# Nanobody design against a Kriegella HMA domain-containing protein

The nanobody covered a mostly helical face of an HMA domain-containing protein from Kriegella, where phenylalanines lay among charged side chains beside a short loop. All structures were computed, and each effect described came from a prediction of interface quality, not a measurement.

Target sequence: MVEVYRTNIRDERQADFLVKRLQEKYPTYKINFDLEDCDNILRVEGKELSAQTEHICGILEDFGFKAIILEDIPNEVSNGIE

Starting nanobody: QVQLQESGGGLVQAGGSLRLSCAASGTISDIYVIGWYRQAPGKQREWVAGIFEGDFLNYADFVKGRFTISRDNAKNTVFLQMNSLKPEDTAVYYCNRPSSSTGGRLGPWGKGTQVTVSS

Folding the sequences together gives this model.
């Protein structure tokens, strides 16, 4: 299962810091940022992701960042995000 | 177990300055992340600025260069220098240590320090 978030992360140091923090909480998840995307995408892959959406957003918000899940994924977007 | 104590608030005229302190109680050698937050009456608590492990900082957009965060590792204290204060900066200011475990439920919170900016 994959979930994609729009974020305001614009710096590789910020992204690296957040990947480490998220990996501490979700050691089995695959987590990466795509900062070349105009939405500064956070991609998370793992089991039972829908139960973790609020917690993931909350982690970023606690560090002063913003994340919004991209739940409305048209066919074109879902084909490109995998 | 780390307890954080805020101080340095007060009453100041618009355009003035204040320096807030966030001191850790007890013995701590490895505070890696300290964030400042604020809450005005009737509003949600919001991020102001933070100092992270390594050299990077994160300021909220509304800060616009008016505040500077710094750390004195010998004193285990983080400072928020607030310049060019505006009435809209009036709030109780808190510091805390966010982590991957808190997930939007950051706490417990201290008493904070009141900042009041008069026009």
């Amino acid at each position: 299962m994959v979930e994609v978030y729009r974020t305001n992360i614009r710096d590789e140091r910020q992204a690296d810091f957040l990947v480490k923090r998220l990996q501490e909480k979700y050691p089995t998840y695959k987590i990466n940022f795509d900062l070349e995307d105009c939405d500064n995408i956070l991609r998370v892959e793992g089991k039972e992701l829908s139960a973790q959406t609020e917690h993931i957003c909350g982690i970023l918000e606690d560090f002063g960042f913003k994340a919004i899940i991209l739940e409305d994924i048209p066919n074109e977007v879902s084909n490109g995000i995998e | 177990q780390v307890q954080l104590q805020e101080s340095g608030g007060g009453l100041v005229q618009a355009g003035g300055s204040l320096r807030l302190s966030c001191a850790a109680s007890g013995t701590i050698s490895d505070i890696y992340v300290i964030g400042w937050y604020r809450q005005a009456p009737g509003k949600q608590r919001e991020w102001v600025a933070g100092i992270f492990e390594g050299d990077f900082l994160n300021y909220a957009d509304f800060v616009k260069g008016r505040f500077t965060i710094s750390r004195d590792n010998a004193k285990n204290t983080v400072f928020l220098q607030m310049n060019s204060l505006k009435p809209e900066d009036t709030a109780v200011y808190y510091c805390n240590r966010p982590s991957s475990s808190t997930g939007g439920r950051l706490g417990p919170w201290g008493k904070g320090t009141q900042v009041t900016v008069s026009s």

Numbering ran sequentially along each chain, without an antibody scheme. Every replacement was in the binder, and each mutant was built on the current lead, initially the starting nanobody.

1. The replacements were Phe52 to Lys in CDR2, with Ser101 to Thr and Gly103 to Leu in CDR3. Phe52 had rested against target Phe17, Phe63 and Phe65, Ser101 had grazed target His55, and the Gly103 backbone had hydrogen-bonded to target Asp62. Recognition was predicted to deteriorate sharply. The nanobody adopted a different pose, with no firm contact from any new residue. Putting a charge into the aromatic cluster may have contributed.

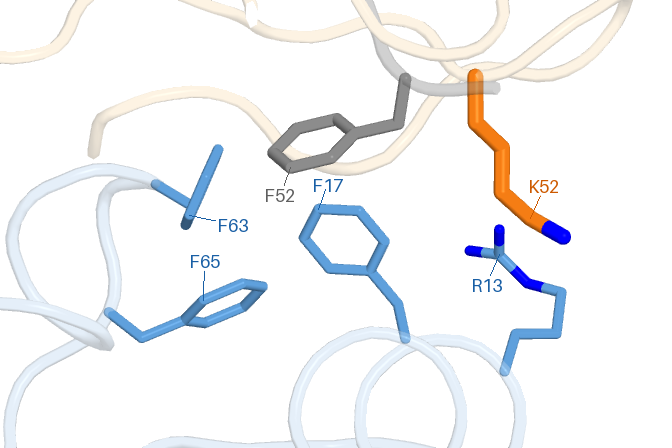
Phe52 to Lys, with the old side chain gray, the new one orange, and target Arg13, Phe17, Phe63 and Phe65 blue. Only one of the repeated predictions is pictured each time, with dashes for its possible hydrogen bonds; the text counts only contacts that most of the models share.

2. This mutant combined Val33 to Asp (CDR1), Asn58 to His (CDR2) and Ser100 to Asn (CDR3). On the target, Val33 had touched Phe17 and Phe63, Asn58 the stretch from Phe63 to Phe65, and Ser100 Arg21 and Glu24. Predicted binding went up, and the mutant became the current lead. Asp33 formed a salt bridge with target Arg21, His58 hydrogen-bonded to the target Gly64 backbone, and Asn100 engaged target Lys25 and the Arg21 backbone. Binder Asp61 also paired with target Arg10. Better charge matching may have helped, though no replacement could be credited alone.

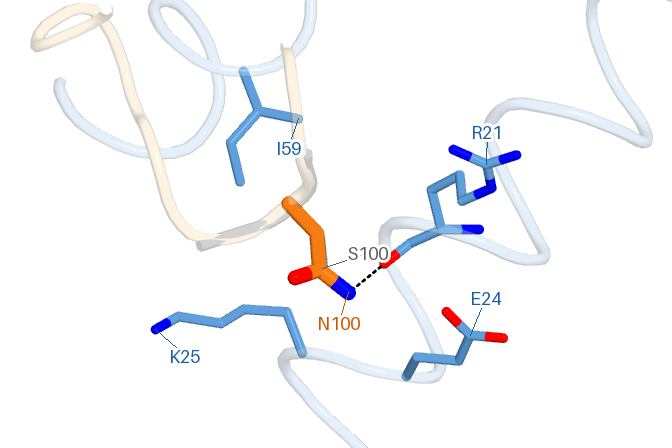
Ser100 to Asn, with target Arg21, Glu24, Lys25 and Ile59.

3. In CDR3, Pro98 to Leu accompanied Gly104 to Ser. Pro98 had sat against target Asp62 and Phe63, while the Gly104 backbone had hydrogen-bonded to target Gly58 and Asp62. The outcome was a large predicted loss of binding. In a shifted pose, Leu98 met target Phe17 and Phe63, Ser104 lacked those hydrogen bonds, and binder Asp33 lost its salt bridge. The loop's shape had probably been disturbed.

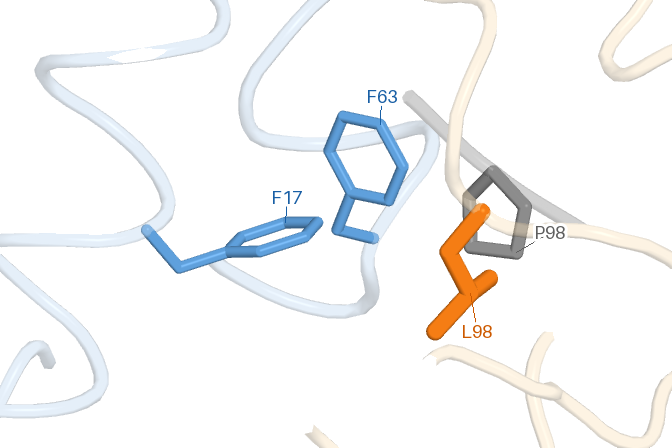
Pro98 to Leu, with target Phe17 and Phe63 and the old binder overlaid on the new pose.

4. His58 to Leu replaced a residue that had hydrogen-bonded to the target Gly64 backbone and leaned on target Phe65. Relative to the current lead, the mutant was expected to bind far worse. Leu58 touched target Gln14 and Phe65, but its side chain could not hydrogen-bond, a likely cause of the loss. Binder Asn100 and Thr102 lost hydrogen bonds too.

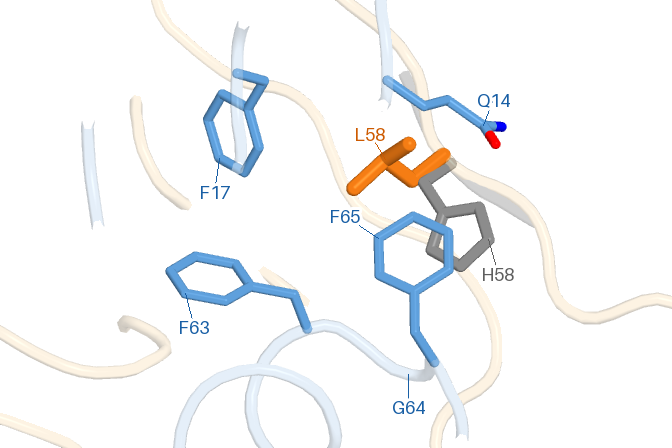
His58 to Leu, with target Gln14, Gly64 and Phe65.

5. CDR3 received Asn100 to Arg, Gly103 to Phe and Leu106 to Arg. Asn100 had contacted target Arg21 and Lys25, and Gly103 had hydrogen-bonded to target Asp62, which Leu106 only brushed. Modelled recognition deteriorated greatly. Arg100 paired with target Glu24 and Phe103 met target His55, while Arg106 found no stable partner. Binder Gly104 lost its backbone hydrogen bonds, suggesting that added bulk had unseated the loop.

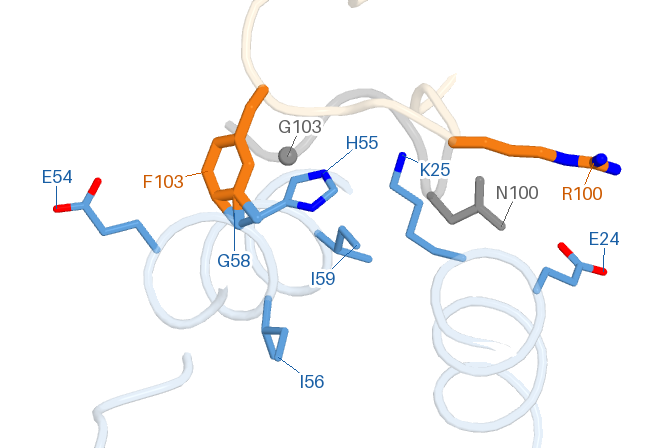
Asn100 to Arg and Gly103 to Phe, with target Glu24, Lys25 and His55.

6. Asp55 to Leu in CDR2 came with Pro98 to Arg and Ser99 to Glu in CDR3. Pro98 had lain against target Asp62 and Phe63, Asp55 had skimmed target Arg13, and Ser99 target Ile59 and Phe63. Computed binding fell steeply. The pose shifted, and Arg98 paired with target Glu24 but approached target Arg21, where repulsion was plausible. Leu55 and Glu99 made no lasting contact.

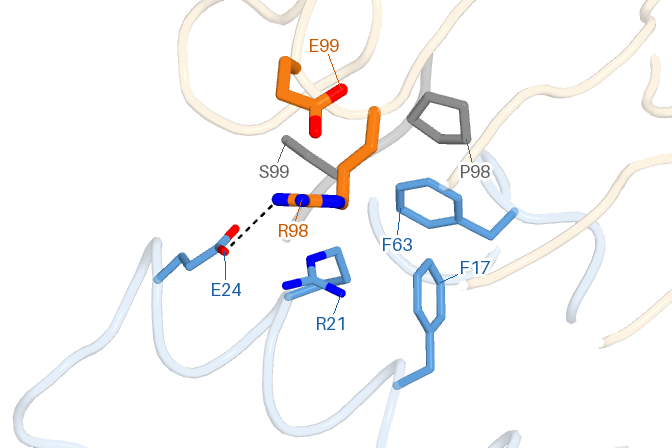
Pro98 to Arg and Ser99 to Glu, with target Arg21, Glu24 and Phe63 and the old binder overlaid on the new pose.

7. Asp33 to Gly was paired with Gly54 to Gln in CDR2. Asp33 had bridged to target Arg21, and the Gly54 backbone had hydrogen-bonded to target Arg13. The outcome was no real change in predicted binding, and the current lead stayed. Both contacts vanished, but binder Glu53 met target Phe17 and binder Asp55 paired with target Arg13, perhaps compensating.

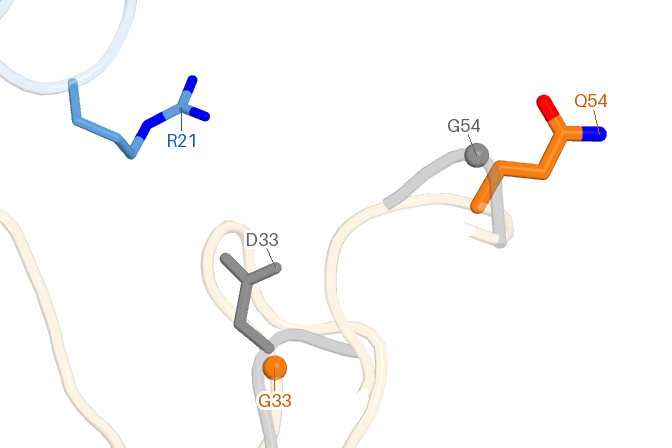
Asp33 to Gly and Gly54 to Gln, with target Arg21.

8. This mutant carried Asp55 to Met, Pro98 to Phe and Gly104 to Gln. On the target, Asp55 had grazed Arg13, Pro98 had touched Asp62 and Phe63, and Gly104 had hydrogen-bonded to Gly58 and Asp62. Against the current lead, it was predicted to bind much worse. Met55 remained peripheral, Phe98 kept only target Phe63, and the Gln104 backbone switched to target Lys25. The larger residues probably rearranged CDR3.

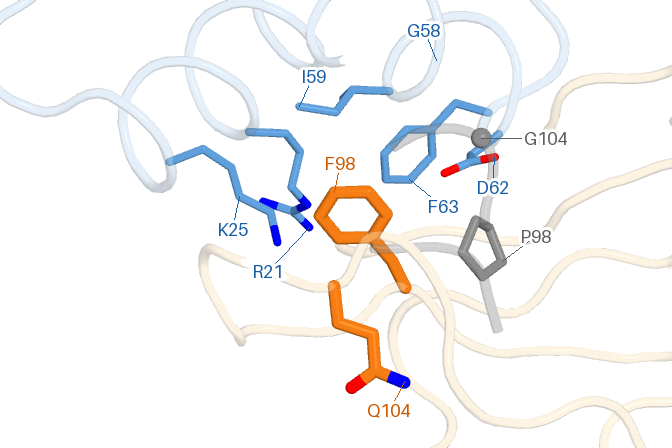
Pro98 to Phe and Gly104 to Gln, with target Lys25, Gly58, Asp62 and Phe63.

9. Pro98 to Ile, made alone, changed the residue seated on target Asp62 and Phe63. Recognition was expected to deteriorate severely. Ile98 kept both partners, so the contacts did not explain the result. Proline's restriction of the backbone may have been what mattered.

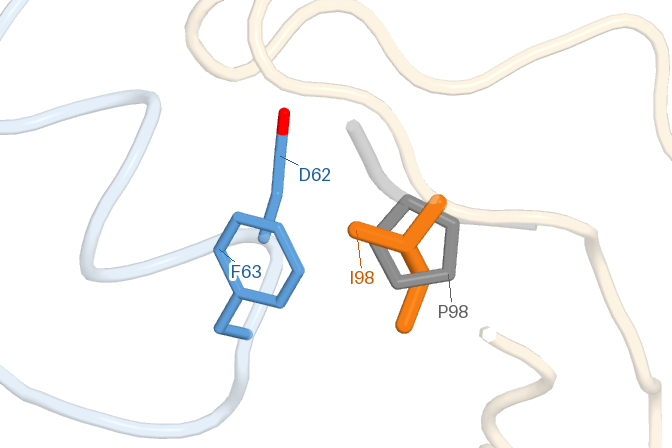
Pro98 to Ile, with target Asp62 and Phe63.

10. Phe56 to Ile in CDR2 accompanied Asn100 to Gly. Phe56 had covered target Arg13, Gln14 and Phe17, and Asn100 had engaged target Arg21 and Lys25. Predicted binding rose, and both replacements entered the current lead. Ile56 kept the same partners, while Gly100 made only glancing contacts. Binder Asp33 reached target Phe17, and the binder Leu57 backbone hydrogen-bonded to target Gln14. Either smaller residue might have allowed a closer fit.

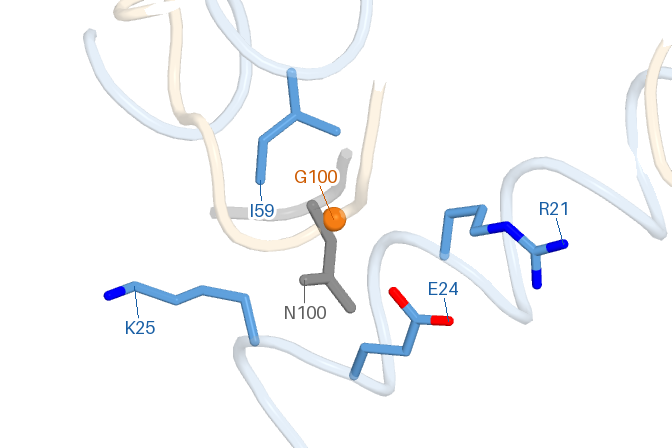
Asn100 to Gly, with target Arg21, Glu24, Lys25 and Ile59.

11. Ser99 to Met altered a residue that had lightly touched target Ile59 and Phe63. The outcome was a predicted gain in binding, and Met99 was carried forward. It nestled among target Arg21, Lys25, Ile59 and Phe63, while binder Gly103 and Arg105 gained contacts with target His55. Methionine probably filled a nonpolar hollow lined partly by the hydrocarbon stems of the basic residues.

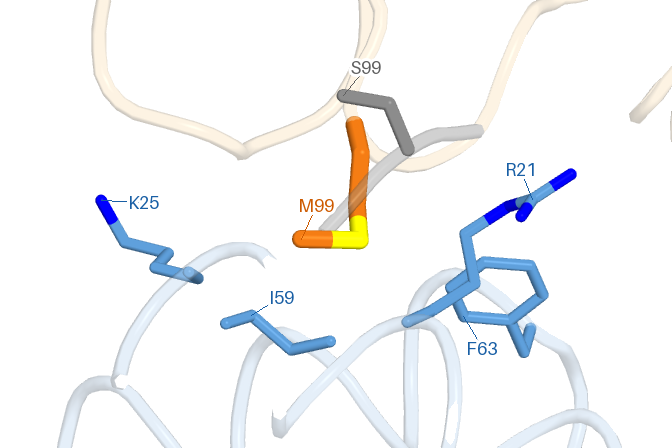
Ser99 to Met, with target Arg21, Lys25, Ile59 and Phe63.

12. His58 to Asn restored the starting residue where histidine had contacted target Gly64 and Phe65. Relative to the current lead, the mutant was expected to bind about the same and was not kept. Asn58 hydrogen-bonded to the backbone of target Phe63 and Gly64, suggesting that either polar side chain could serve.

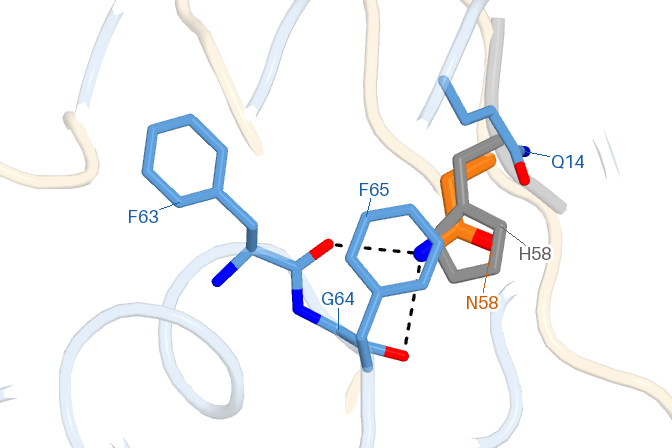
His58 to Asn, with target Phe63, Gly64 and Phe65.

13. Pro98 to Arg, now alone, replaced the proline lying against target Asp62 and Phe63. Predicted recognition deteriorated. Arg98 retained only target Phe63, and neighbouring binder Met99 lost target Arg21, Lys25 and Ile59. Proline had probably helped to position this stretch of CDR3.

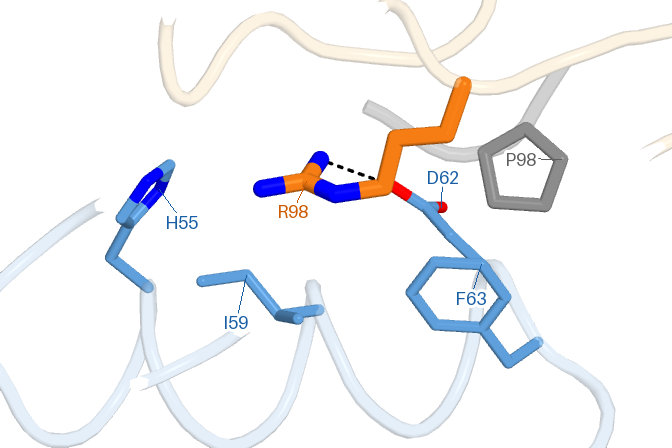
Pro98 to Arg, with target Ile59, Asp62 and Phe63.

14. The replacements were Asp33 to Val, Gly54 to Gln and, in CDR3, Arg105 to Tyr. On the target, Asp33 had engaged Phe17 and Arg21, Gly54 had hydrogen-bonded to Arg13, and Arg105 had lain along His55 and Gly58 while pairing with Asp62. Modelled binding dropped sharply. In a shifted pose, Val33 touched target Phe17 and Phe63, Gln54 had no stable partner, and Tyr105 hydrogen-bonded to target Lys25. Losing the salt bridges of binder Asp33, Glu53 and Arg105 together was a plausible cause.

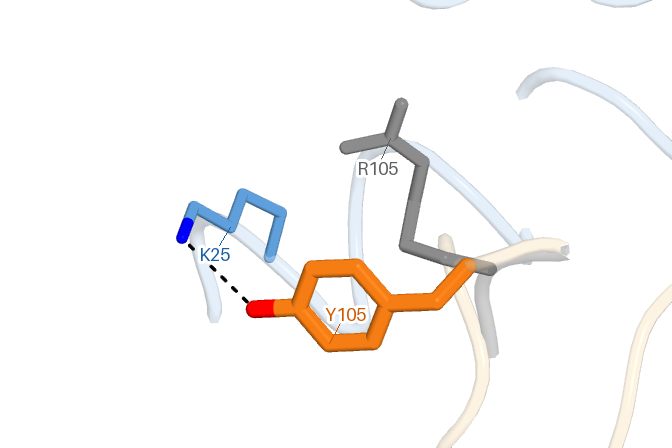
Arg105 to Tyr, with target Lys25 and the old binder overlaid on the new pose.

15. Phe52 to Val changed a side chain resting on target Phe17 and Phe63. The outcome was a predicted loss of binding. Val52 still touched both, but nearby CDR2 backbone hydrogen bonds to target Arg13 and Gln14 disappeared. The larger ring may have filled the site better and braced the loop.

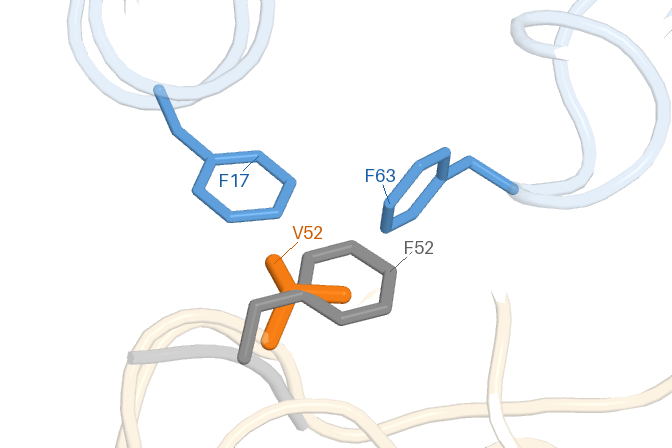
Phe52 to Val, with target Phe17 and Phe63.

16. Ile56 to Leu was combined with Met99 to Glu and Gly104 to Leu. On the target, Ile56 had touched Arg13 and Gln14, Met99 had sat among Arg21, Lys25, Ile59 and Phe63, and Gly104 by now only grazed Ile59. Compared with the current lead, the mutant was predicted to bind far worse. Leu56 added target Phe17, Leu104 made faint contacts, and Glu99 held none reliably. A carboxylate probably suited the methionine's site poorly, although its effect was not isolated.

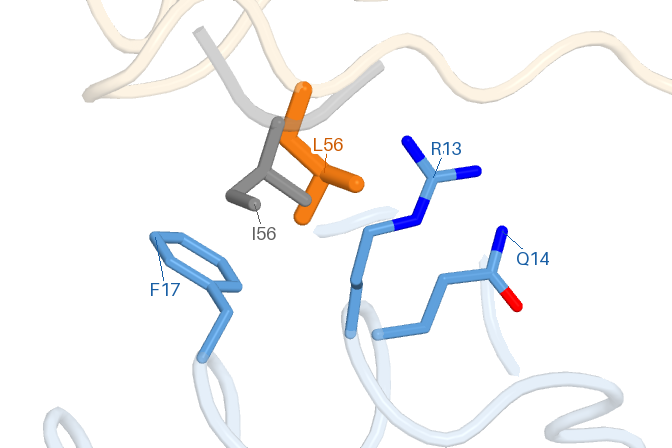
Ile56 to Leu, with target Arg13, Gln14 and Phe17.

The best design was mutant 11, which had accumulated Val33 to Asp, Phe56 to Ile, Asn58 to His, Ser99 to Met and Ser100 to Gly. It was predicted to bind far better than the start, with a confidently modelled interface.

Final nanobody: QVQLQESGGGLVQAGGSLRLSCAASGTISDIYDIGWYRQAPGKQREWVAGIFEGDILHYADFVKGRFTISRDNAKNTVFLQMNSLKPEDTAVYYCNRPMGSTGGRLGPWGKGTQVTVSS

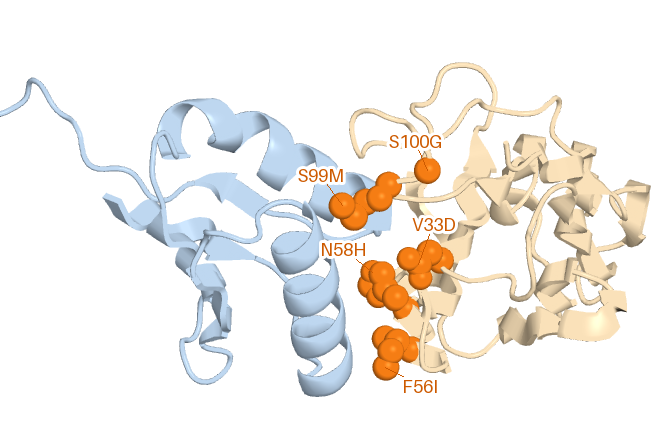
The final complex, with the target pale blue, the binder pale orange and side chains differing from the start as orange spheres.

The predictions favored a nonpolar core over target Phe17 and Phe63, supplied by the binder's aromatic Phe52, rigid Pro98 and long, flexible Met99. Binder position 58 did best with a hydrogen-bonding side chain, His or Asn, facing the target's loop backbone. Around this core, binder Asp33 and Glu53 paired with target Arg21, and binder Tyr37 and Arg105 engaged target Asp62, although the Asp33 bridge appeared dispensable in one mutant. Smaller residues at binder positions 56 and 100 were favored as a pair. The predictions argued against replacing Pro98 or Phe52 and against leucine at 58. Less certainly, because these came only in combinations, they disfavored glutamate at 99 and anything larger than glycine at 103 or 104.